# Mutating an antibody Fv against a Paenibacillaceae DUF3221 protein

A tryptophan in a loop, flanked by a leucine and several aspartates, was the landmark of this site on the target, a DUF3221 domain-containing protein from Paenibacillaceae. The binder was an antibody Fv. All structures and binding changes here were computed by a model that assessed predicted interfaces, and none was measured.

Target: MYRFLVILILVILLSSCNKTNGEEFTISGKVTAIDAKNHYVYVDNQGPIKYKDYNELEIGQRVTFVLYSKSKDDLWDPKLIKIKSFKSP

Starting design: VH: EVQLVESGGGLVQPGGSLRLSCEASEITISDYGMNWVRQAPGKGLEWVSIILKSGKIYYADSVKGRFTISRDNSKNTMYLQMNSLRAEDTAVYYCARLTKFNIIDFWGQGTLVTVSS VL: QSVLTQPPSVSAAPGQKVTISCSGSSSNDDDPLVSWYQQLPGTAPKLLIYDNSFRASGIPDRFSGSKSGTSATLGITGLQTGDEADYYCGTMLPSEKKYVFGGGTKLTVL

Backbone model:
Amino acid sequence: MYRFLVILILVILLSSCNKTNGEEFTISGKVTAIDAKNHYVYVDNQGPIKYKDYNELEIGQRVTFVLYSKSKDDLWDPKLIKIKSFKSP
Amino acid sequence: EVQLVESGGGLVQPGGSLRLSCEASEITISDYGMNWVRQAPGKGLEWVSIILKSGKIYYADSVKGRFTISRDNSKNTMYLQMNSLRAEDTAVYYCARLTKFNIIDFWGQGTLVTVSS
Amino acid sequence: QSVLTQPPSVSAAPGQKVTISCSGSSSNDDDPLVSWYQQLPGTAPKLLIYDNSFRASGIPDRFSGSKSGTSATLGITGLQTGDEADYYCGTMLPSEKKYVFGGGTKLTVL
């Protein structure tokens, strides 16, 4: 009984860790465009970065996004990119 | 400013081989996806191959098995080894950078490959 | 198989406006982000527009892009003779591991 419970807990923990098996990368620079309809932000003409607080940003503002791609490839798929953190100086 | 300079083009007979080079300055090519794109005389652009930041490689079906893309990070140079050349491979070959958001944003000036008897 | 279709040519007089269409394969769910490239005679392509509608650095605001459904459009107002070039749409297809270009559109400024 106890051994099977420990194994099940380990399987659950491993399953939770699987959602972090992508690649992290950082984009720093100036906000160059904001698409309010889609909640997209562009930094040094790079994006789209879907950001819930897009309306708190201004064109020309310096920002840093730490992004996470679920894909192991360097190819971007917008459905697979998430924000891990945001910073403004 | 970023510059991409292709070289190695020339005249070659069908079945022959050529090796193209793309030397970059002001960027580190291993930080990006790097592409070969070709344009036959009077025709449109055709994507040929990419080497990704990770080192993963993809080819257009028309060149798979005949062309090999590679890079030498110590020389900041990408290569295209072209074997078993055909008349339809006649084109200007451009190298081009892919951003992390899948945008081709910088292009070289191209090198001409002519495959003719 | 994904194909980007463009008209082979368009023309207008200096000072006028043109649009160039780029129709996608539309049958898939990708909703790809479209870039536009200008190729002046005898030169390499140059990025004009990325992500459907954003101008690359240094591109004047008389160039514009939009997308509705599977059709992307490049707009050029205040045409100048120096705009005479070939224009290509392009997109990355991440699921197919390839980049695709439209067939190109020759713009003539008469």
């Amino acid at each position: 009984m106890y051994r099977f419970l420990v194994i099940l807990i380990l399987v659950i923990l491993l399953s939770s860790c699987n959602k972090t098996n992508g690649e992290e990368f950082t984009i720093s620079g100036k906000v160059t465009a904001i698409d309010a309809k889609n909640h997209y932000v562009y930094v040094d003409n790079q994006g789209p970065i879907k950001y819930k607080d897009y309306n708190e940003l201004e064109i020309g503002q310096r920002v840093t996004f730490v992004l996470y791609s679920k894909s192991k490839d360097d190819l971007w798929d917008p459905k697979l990119i998430k924000i891990k953190s945001f910073k403004s100086p | 400013e970023v510059q991409l300079v292709e070289s190695g083009g020339g005249l070659v007979q069908p079945g022959g081989s050529l090796r193209l080079s793309c030397e970059a300055s002001e960027i580190t090519i291993s930080d990006y996806g790097m592409n070969w794109v070709r344009q036959a005389p009077g025709k449109g652009l055709e994507w040929v191959s990419i080497i990704l930041k990770s080192g993963k490689i993809y080819y257009a079906d028309s060149v798979k098995g005949r062309f090999t893309i590679s890079r030498d990070n110590s020389k900041n140079t990408m290569y295209l080894q072209m074997n078993s050349l055909r008349a339809e491979d006649t084109a200007v070959y451009y190298c081009a950078r892919l951003t992390k958001f899948n945008i081709i944003d910088f292009w070289g000036q191209g090198t001409l490959v002519t495959v003719s008897s | 198989q994904s194909v980007l279709t463009q008209p082979p040519s368009v023309s207008a007089a200096p000072g006028q406006k043109v649009t160039i269409s780029c129709s996608g394969s539309s049958s898939n769910d990708d909703d790809p982000l479209v870039s536009w490239y200008q190729q002046l005679p005898g030169t390499a392509p140059k990025l004009l527009i990325y992500d459907n509608s954003f101008r690359a650095s240094g591109i004047p605001d008389r160039f514009s892009g939009s997308k509705s459904g599977t059709s992307a459009t490049l707009g050029i107002t205040g045409l100048q003779t120096g705009d005479e070039a070939d224009y290509y749409c392009g997109t990355m297809l991440p699921s197919e591991k390839k980049y695709v270009f439209g067939g190109g559109t020759k713009l003539t400024v008469l």

Numbering ran sequentially along each chain, not by an antibody scheme. At the start, CDR-H3 lay against that tryptophan, W76, and reached toward target F25 and I27. CDR-H2 and CDR-L3 met the target loop around D73 and L75, while light-chain residues in and beside CDR-L2 faced target A33, Y42 and N45. Each mutant was made from the running best and compared with it.

## Heavy-chain L98I/F101Y

Both mutations fell in CDR-H3, where L98 only grazed target L75 and F101 nestled among target F25, I27, Q46, G47, I49, L67 and W76. The mutant underperformed the starting design in silico, and the model could not place it reliably. The added hydroxyl may have suited this largely nonpolar pocket poorly, though its effect could not be separated from that of L98I.

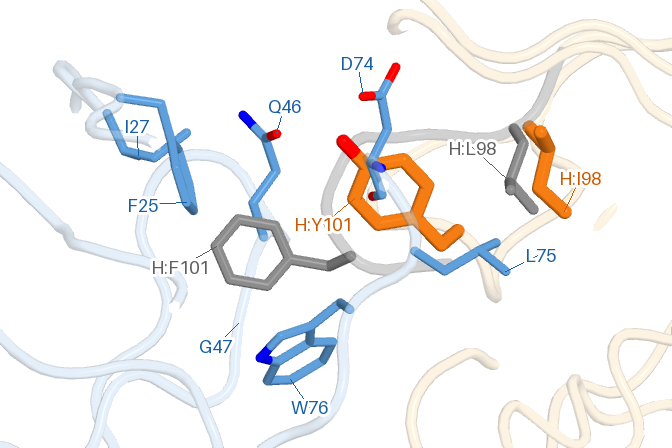
Heavy-chain L98I/F101Y laid onto the earlier pose near target F25, I27, L75 and W76, with old side chains gray, new ones orange and target residues blue. Here and below, any dashes link polar atoms that lie close in one sampled model; a bond that most other predictions lack is treated as absent in the text.

## Heavy-chain I103F

I103 of CDR-H3 had made only glancing contact with target N45. With phenylalanine there, predicted affinity was about the same. The ring merely brushed target N45 and G47, and heavy-chain K56 and Y58 lost contacts with target D73. The position seemed too peripheral for extra bulk to matter.

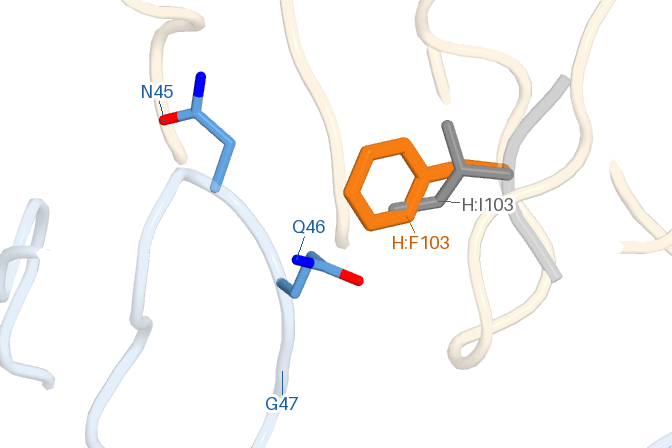
Heavy-chain I103F beside target N45, Q46 and G47.

## Light-chain P94D

This mutation put an acid in place of a CDR-L3 proline that had rested against target W76. The mutant came out about level in the prediction. D94 only skimmed target L75. Elsewhere, contacts formed with target N45 and Q46 while others to P48, L67 and D73 disappeared, so gains and losses may have cancelled.

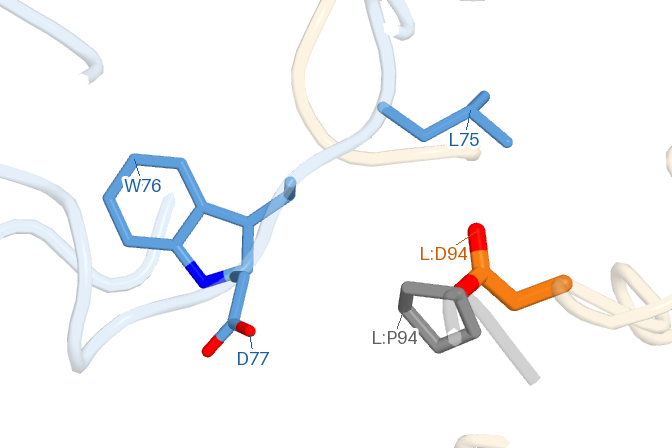
Light-chain P94D near target L75, W76 and D77.

## Heavy-chain F101Y/light-chain L33D

Tyrosine again replaced heavy-chain F101 in the pocket by target I27 and W76, while aspartate replaced light-chain L33, a CDR-L1 residue lying against target P48. Predicted affinity was lower, and no dependable pose emerged. Burying a hydroxyl or setting a charge against a proline ring could each have been costly. Both mutants containing F101Y had fallen behind, which cast suspicion on it without isolating it.

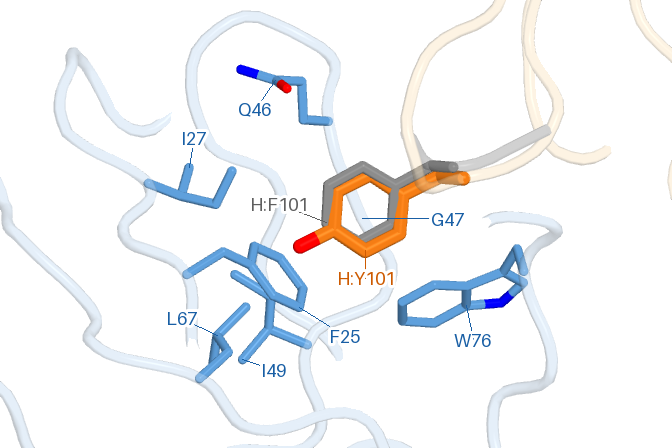
Heavy-chain F101Y among target F25, I27, I49, L67 and W76.

## Light-chain M92D

M92 in CDR-L3 had leaned on target L75. The aspartate mutant came out behind in the prediction, with its placement on the target uncertain. A short, charged side chain was probably a poor substitute for a flexible, nonpolar one against leucine, especially beside an already acidic loop.

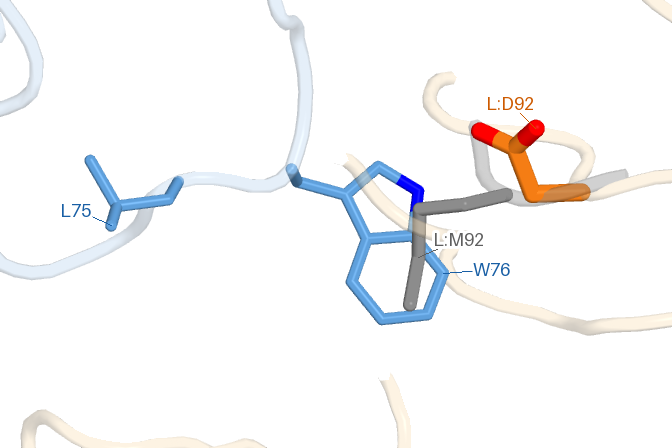
Light-chain M92D next to target L75 and W76.

## Heavy-chain N102W

N102 of CDR-H3 had both touched target W76 and hydrogen-bonded to its backbone. Changing it to tryptophan lowered predicted affinity and left the model without a trustworthy pose. The much larger side chain likely could neither fit the same space nor reproduce the amide's hydrogen bond.

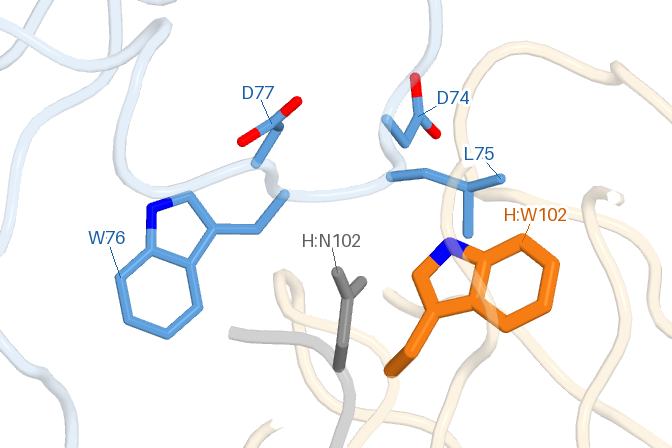
Heavy-chain N102W laid onto the earlier pose, with target D74, L75, W76 and D77.

## Light-chain F54H

In CDR-L2, F54 had covered target A33 and Y42. Histidine performed about equally in silico. It stayed against Y42, added a hydrogen bond to it and touched target D35 in place of A33. This surface apparently accepted a polar ring as readily as a nonpolar one, and the mutation was not carried forward.

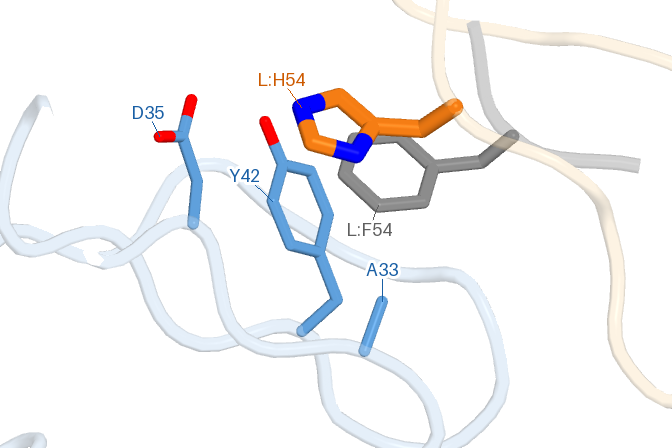
Light-chain F54H with target A33, D35 and Y42.

## Heavy-chain F101V

Valine replaced the CDR-H3 ring that had spanned the target pocket from F25 and I27 to L67 and W76. This mutant underperformed in silico, and its binding mode could not be modelled with confidence. As a single mutation, it showed that F101 itself mattered to the prediction, presumably because a small, branched side chain left much of the pocket empty.

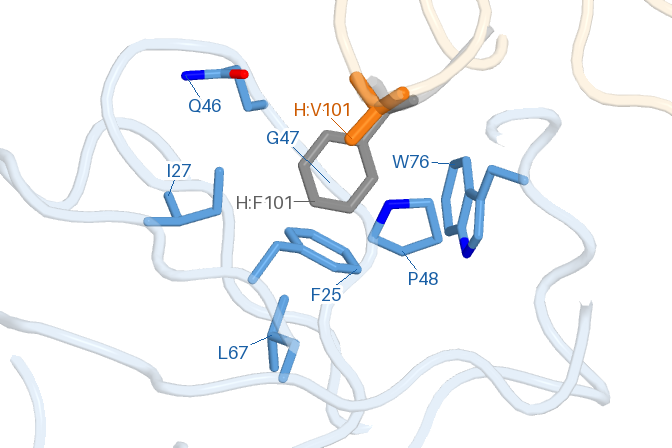
Heavy-chain F101V laid onto the earlier pose, among target F25, I27, L67 and W76.

## Light-chain S95K

S95 in CDR-L3 had no persistent contact with the target. Lysine there left predicted affinity essentially unchanged. It found no lasting partner either, although some contacts shifted elsewhere. The side chain probably faced solvent, where a positive charge gained little from the target's aspartates.

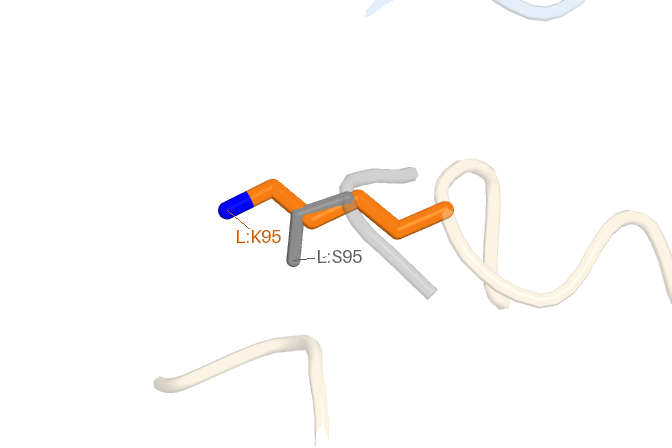
Light-chain S95K, with no target residue close enough to be drawn.

## Heavy-chain F101L

Here leucine, also large and nonpolar, took the place of F101 against target F25, I27, W76 and their neighbours. The prediction put the mutant behind the running best and offered no reliable pose. Together with the valine result, this suggested that hydrophobicity alone was insufficient and that the pocket preferred the reach and flat face of a phenyl ring.

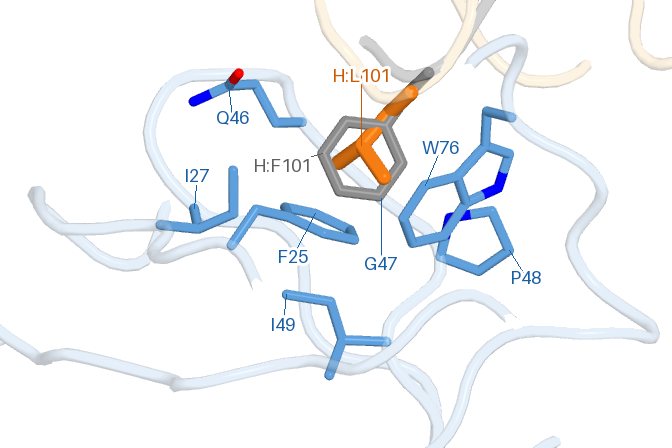
Heavy-chain F101L among target F25, I27, I49 and W76.

## Light-chain Y50N/D51S

Framework residue Y50 had lain against target Y42 and N45, hydrogen-bonding to the side chain and backbone of N45. Its CDR-L2 neighbour D51 had touched and hydrogen-bonded to Y42. The double mutant outperformed the starting design in silico and became the running best.

Those hydrogen bonds were gone: N50 only grazed Y42 and N45, and S51 simply rested on Y42. However, heavy-chain Y58 now met target L75, and heavy-chain F101 reached target P48. Smaller side chains may have let the Fv settle better elsewhere, though neither mutation could be credited alone.

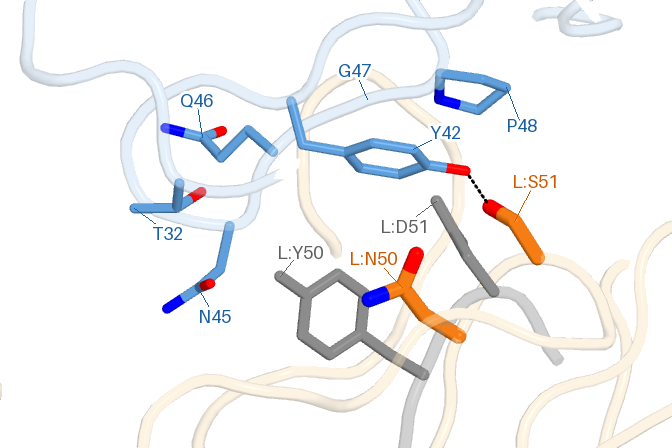
Light-chain Y50N/D51S near target Y42, N45, Q46 and P48.

## Heavy-chain K100E

On the new running best, this mutation reversed the charge of a CDR-H3 lysine that lay along target F25. Predicted affinity hardly moved, and lysine was retained. E100 kept the F25 contact, although heavy-chain K53 lost its salt bridge to target E23. Contact with F25 seemed to depend on the side chain's carbon stem more than its charge.

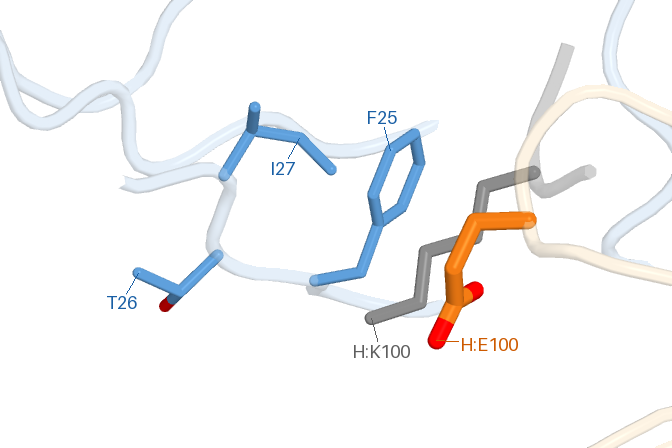
Heavy-chain K100E beside target F25, T26 and I27.

## Light-chain P94I

In the running best, P94 of CDR-L3 sat against target D77. With isoleucine, predicted affinity was far higher, and P94I was carried forward alongside Y50N/D51S.

I94 still touched D77, and the contact changes lay in the heavy chain. There Y32, S54 and T99 gained contact with target F25, D74 and Q46 respectively, while K53, Y58 and F101 drew back from target E23, L75 and F25. Since aspartate had made no difference on the starting design, nonpolar bulk may have mattered more than losing the proline. The contacts did not explain the size of the gain.

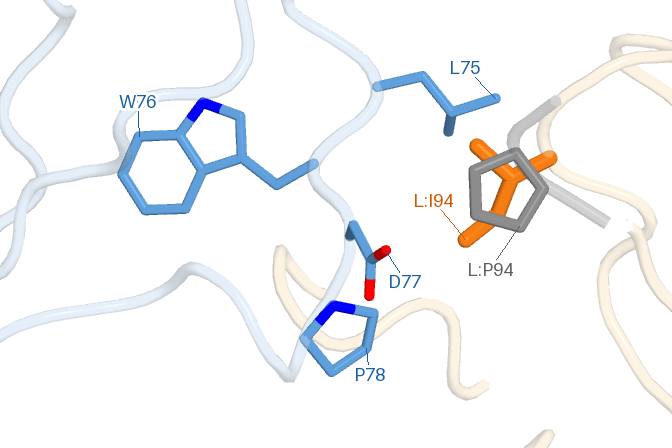
Light-chain P94I with target L75, W76, D77 and P78.

## Heavy-chain K56N

K56 in CDR-H2 had formed a salt bridge with target D73 at the start, but by now only brushed D73 and D74. The asparagine mutant came out ahead in the prediction and became the running best. N56 made only faint contact with D74, and heavy-chain K100 lost a hydrogen bond to that residue's backbone. Nothing in these contacts accounted for the improvement.

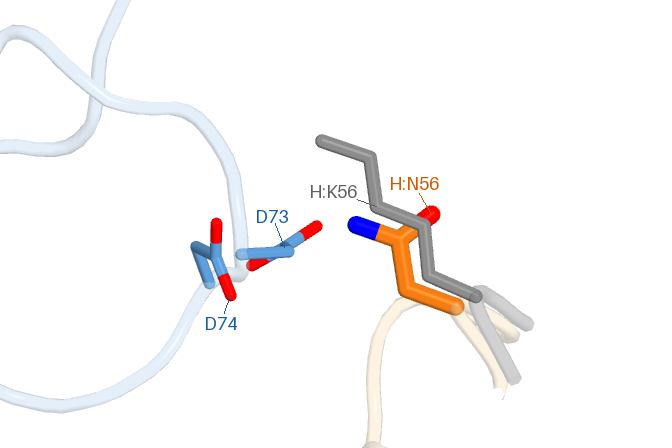
Heavy-chain K56N near target D73 and D74, with the old binder laid onto the new pose.

## Heavy-chain S54V/K100N

S54 of CDR-H2 had no consistent target contact at this stage, while K100 of CDR-H3 lay against target F25 and W76. The double mutant fell far behind in the prediction and was dropped.

N100 kept the lysine's partners, but V54 met target K19, T20 and N21, and heavy-chain N56 hydrogen-bonded to the K19 backbone. Drawing that stretch into the interface may have been unfavorable, or the shorter N100 may have covered the aromatic rings less well. The contacts did not settle which mutation was responsible.

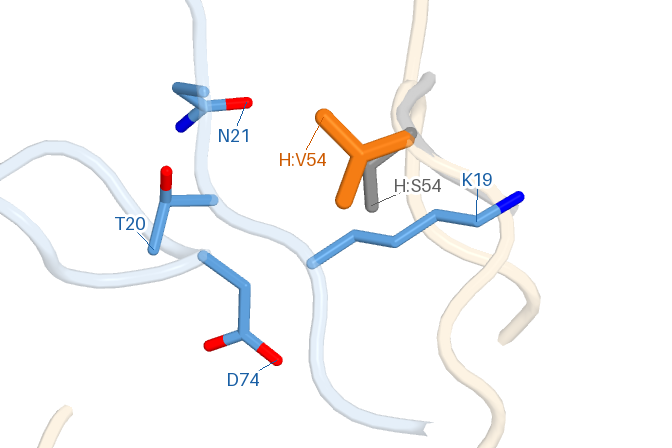
Heavy-chain S54V with target K19, T20, N21 and D74, the old binder laid onto the new pose.

## Light-chain Y50N/D51S/P94I with heavy-chain K56N

The overall best combined these mutations. Its interface was modelled with confidence, and its predicted affinity was far higher than that of the starting design.

Final design: VH: EVQLVESGGGLVQPGGSLRLSCEASEITISDYGMNWVRQAPGKGLEWVSIILKSGNIYYADSVKGRFTISRDNSKNTMYLQMNSLRAEDTAVYYCARLTKFNIIDFWGQGTLVTVSS VL: QSVLTQPPSVSAAPGQKVTISCSGSSSNDDDPLVSWYQQLPGTAPKLLINSNSFRASGIPDRFSGSKSGTSATLGITGLQTGDEADYYCGTMLISEKKYVFGGGTKLTVL

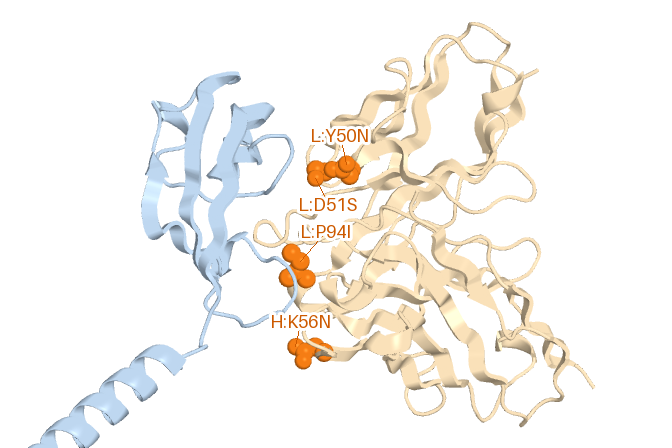
The whole final complex, with the target pale blue, the binder pale orange and side chains that differ from the start as orange spheres.

## What the predictions favored

The predictions favored a snug fit around target L75 and W76. That meant phenylalanine at heavy-chain 101 against target I27, Q46, G47 and W76, a small amide at heavy-chain 102 for the W76 backbone, and a nonpolar side chain at light-chain 92 against L75. Heavy-chain L52 and light-chain L33 added contact with target L75 and P48 respectively, and light-chain D31 formed a salt bridge with target K37, although none of these was tested alone.

Around that core, the model preferred isoleucine at light-chain 94, the smaller neutral pair at light-chain 50 and 51, and asparagine at heavy-chain 56. It accepted phenylalanine or histidine at light-chain 54 and either charge at heavy-chain 100.

The changes to avoid, by these predictions, were aliphatic replacements and probably tyrosine at heavy-chain 101, a bulky ring at heavy-chain 102, an acid at light-chain 92, and the heavy-chain S54V/K100N pair.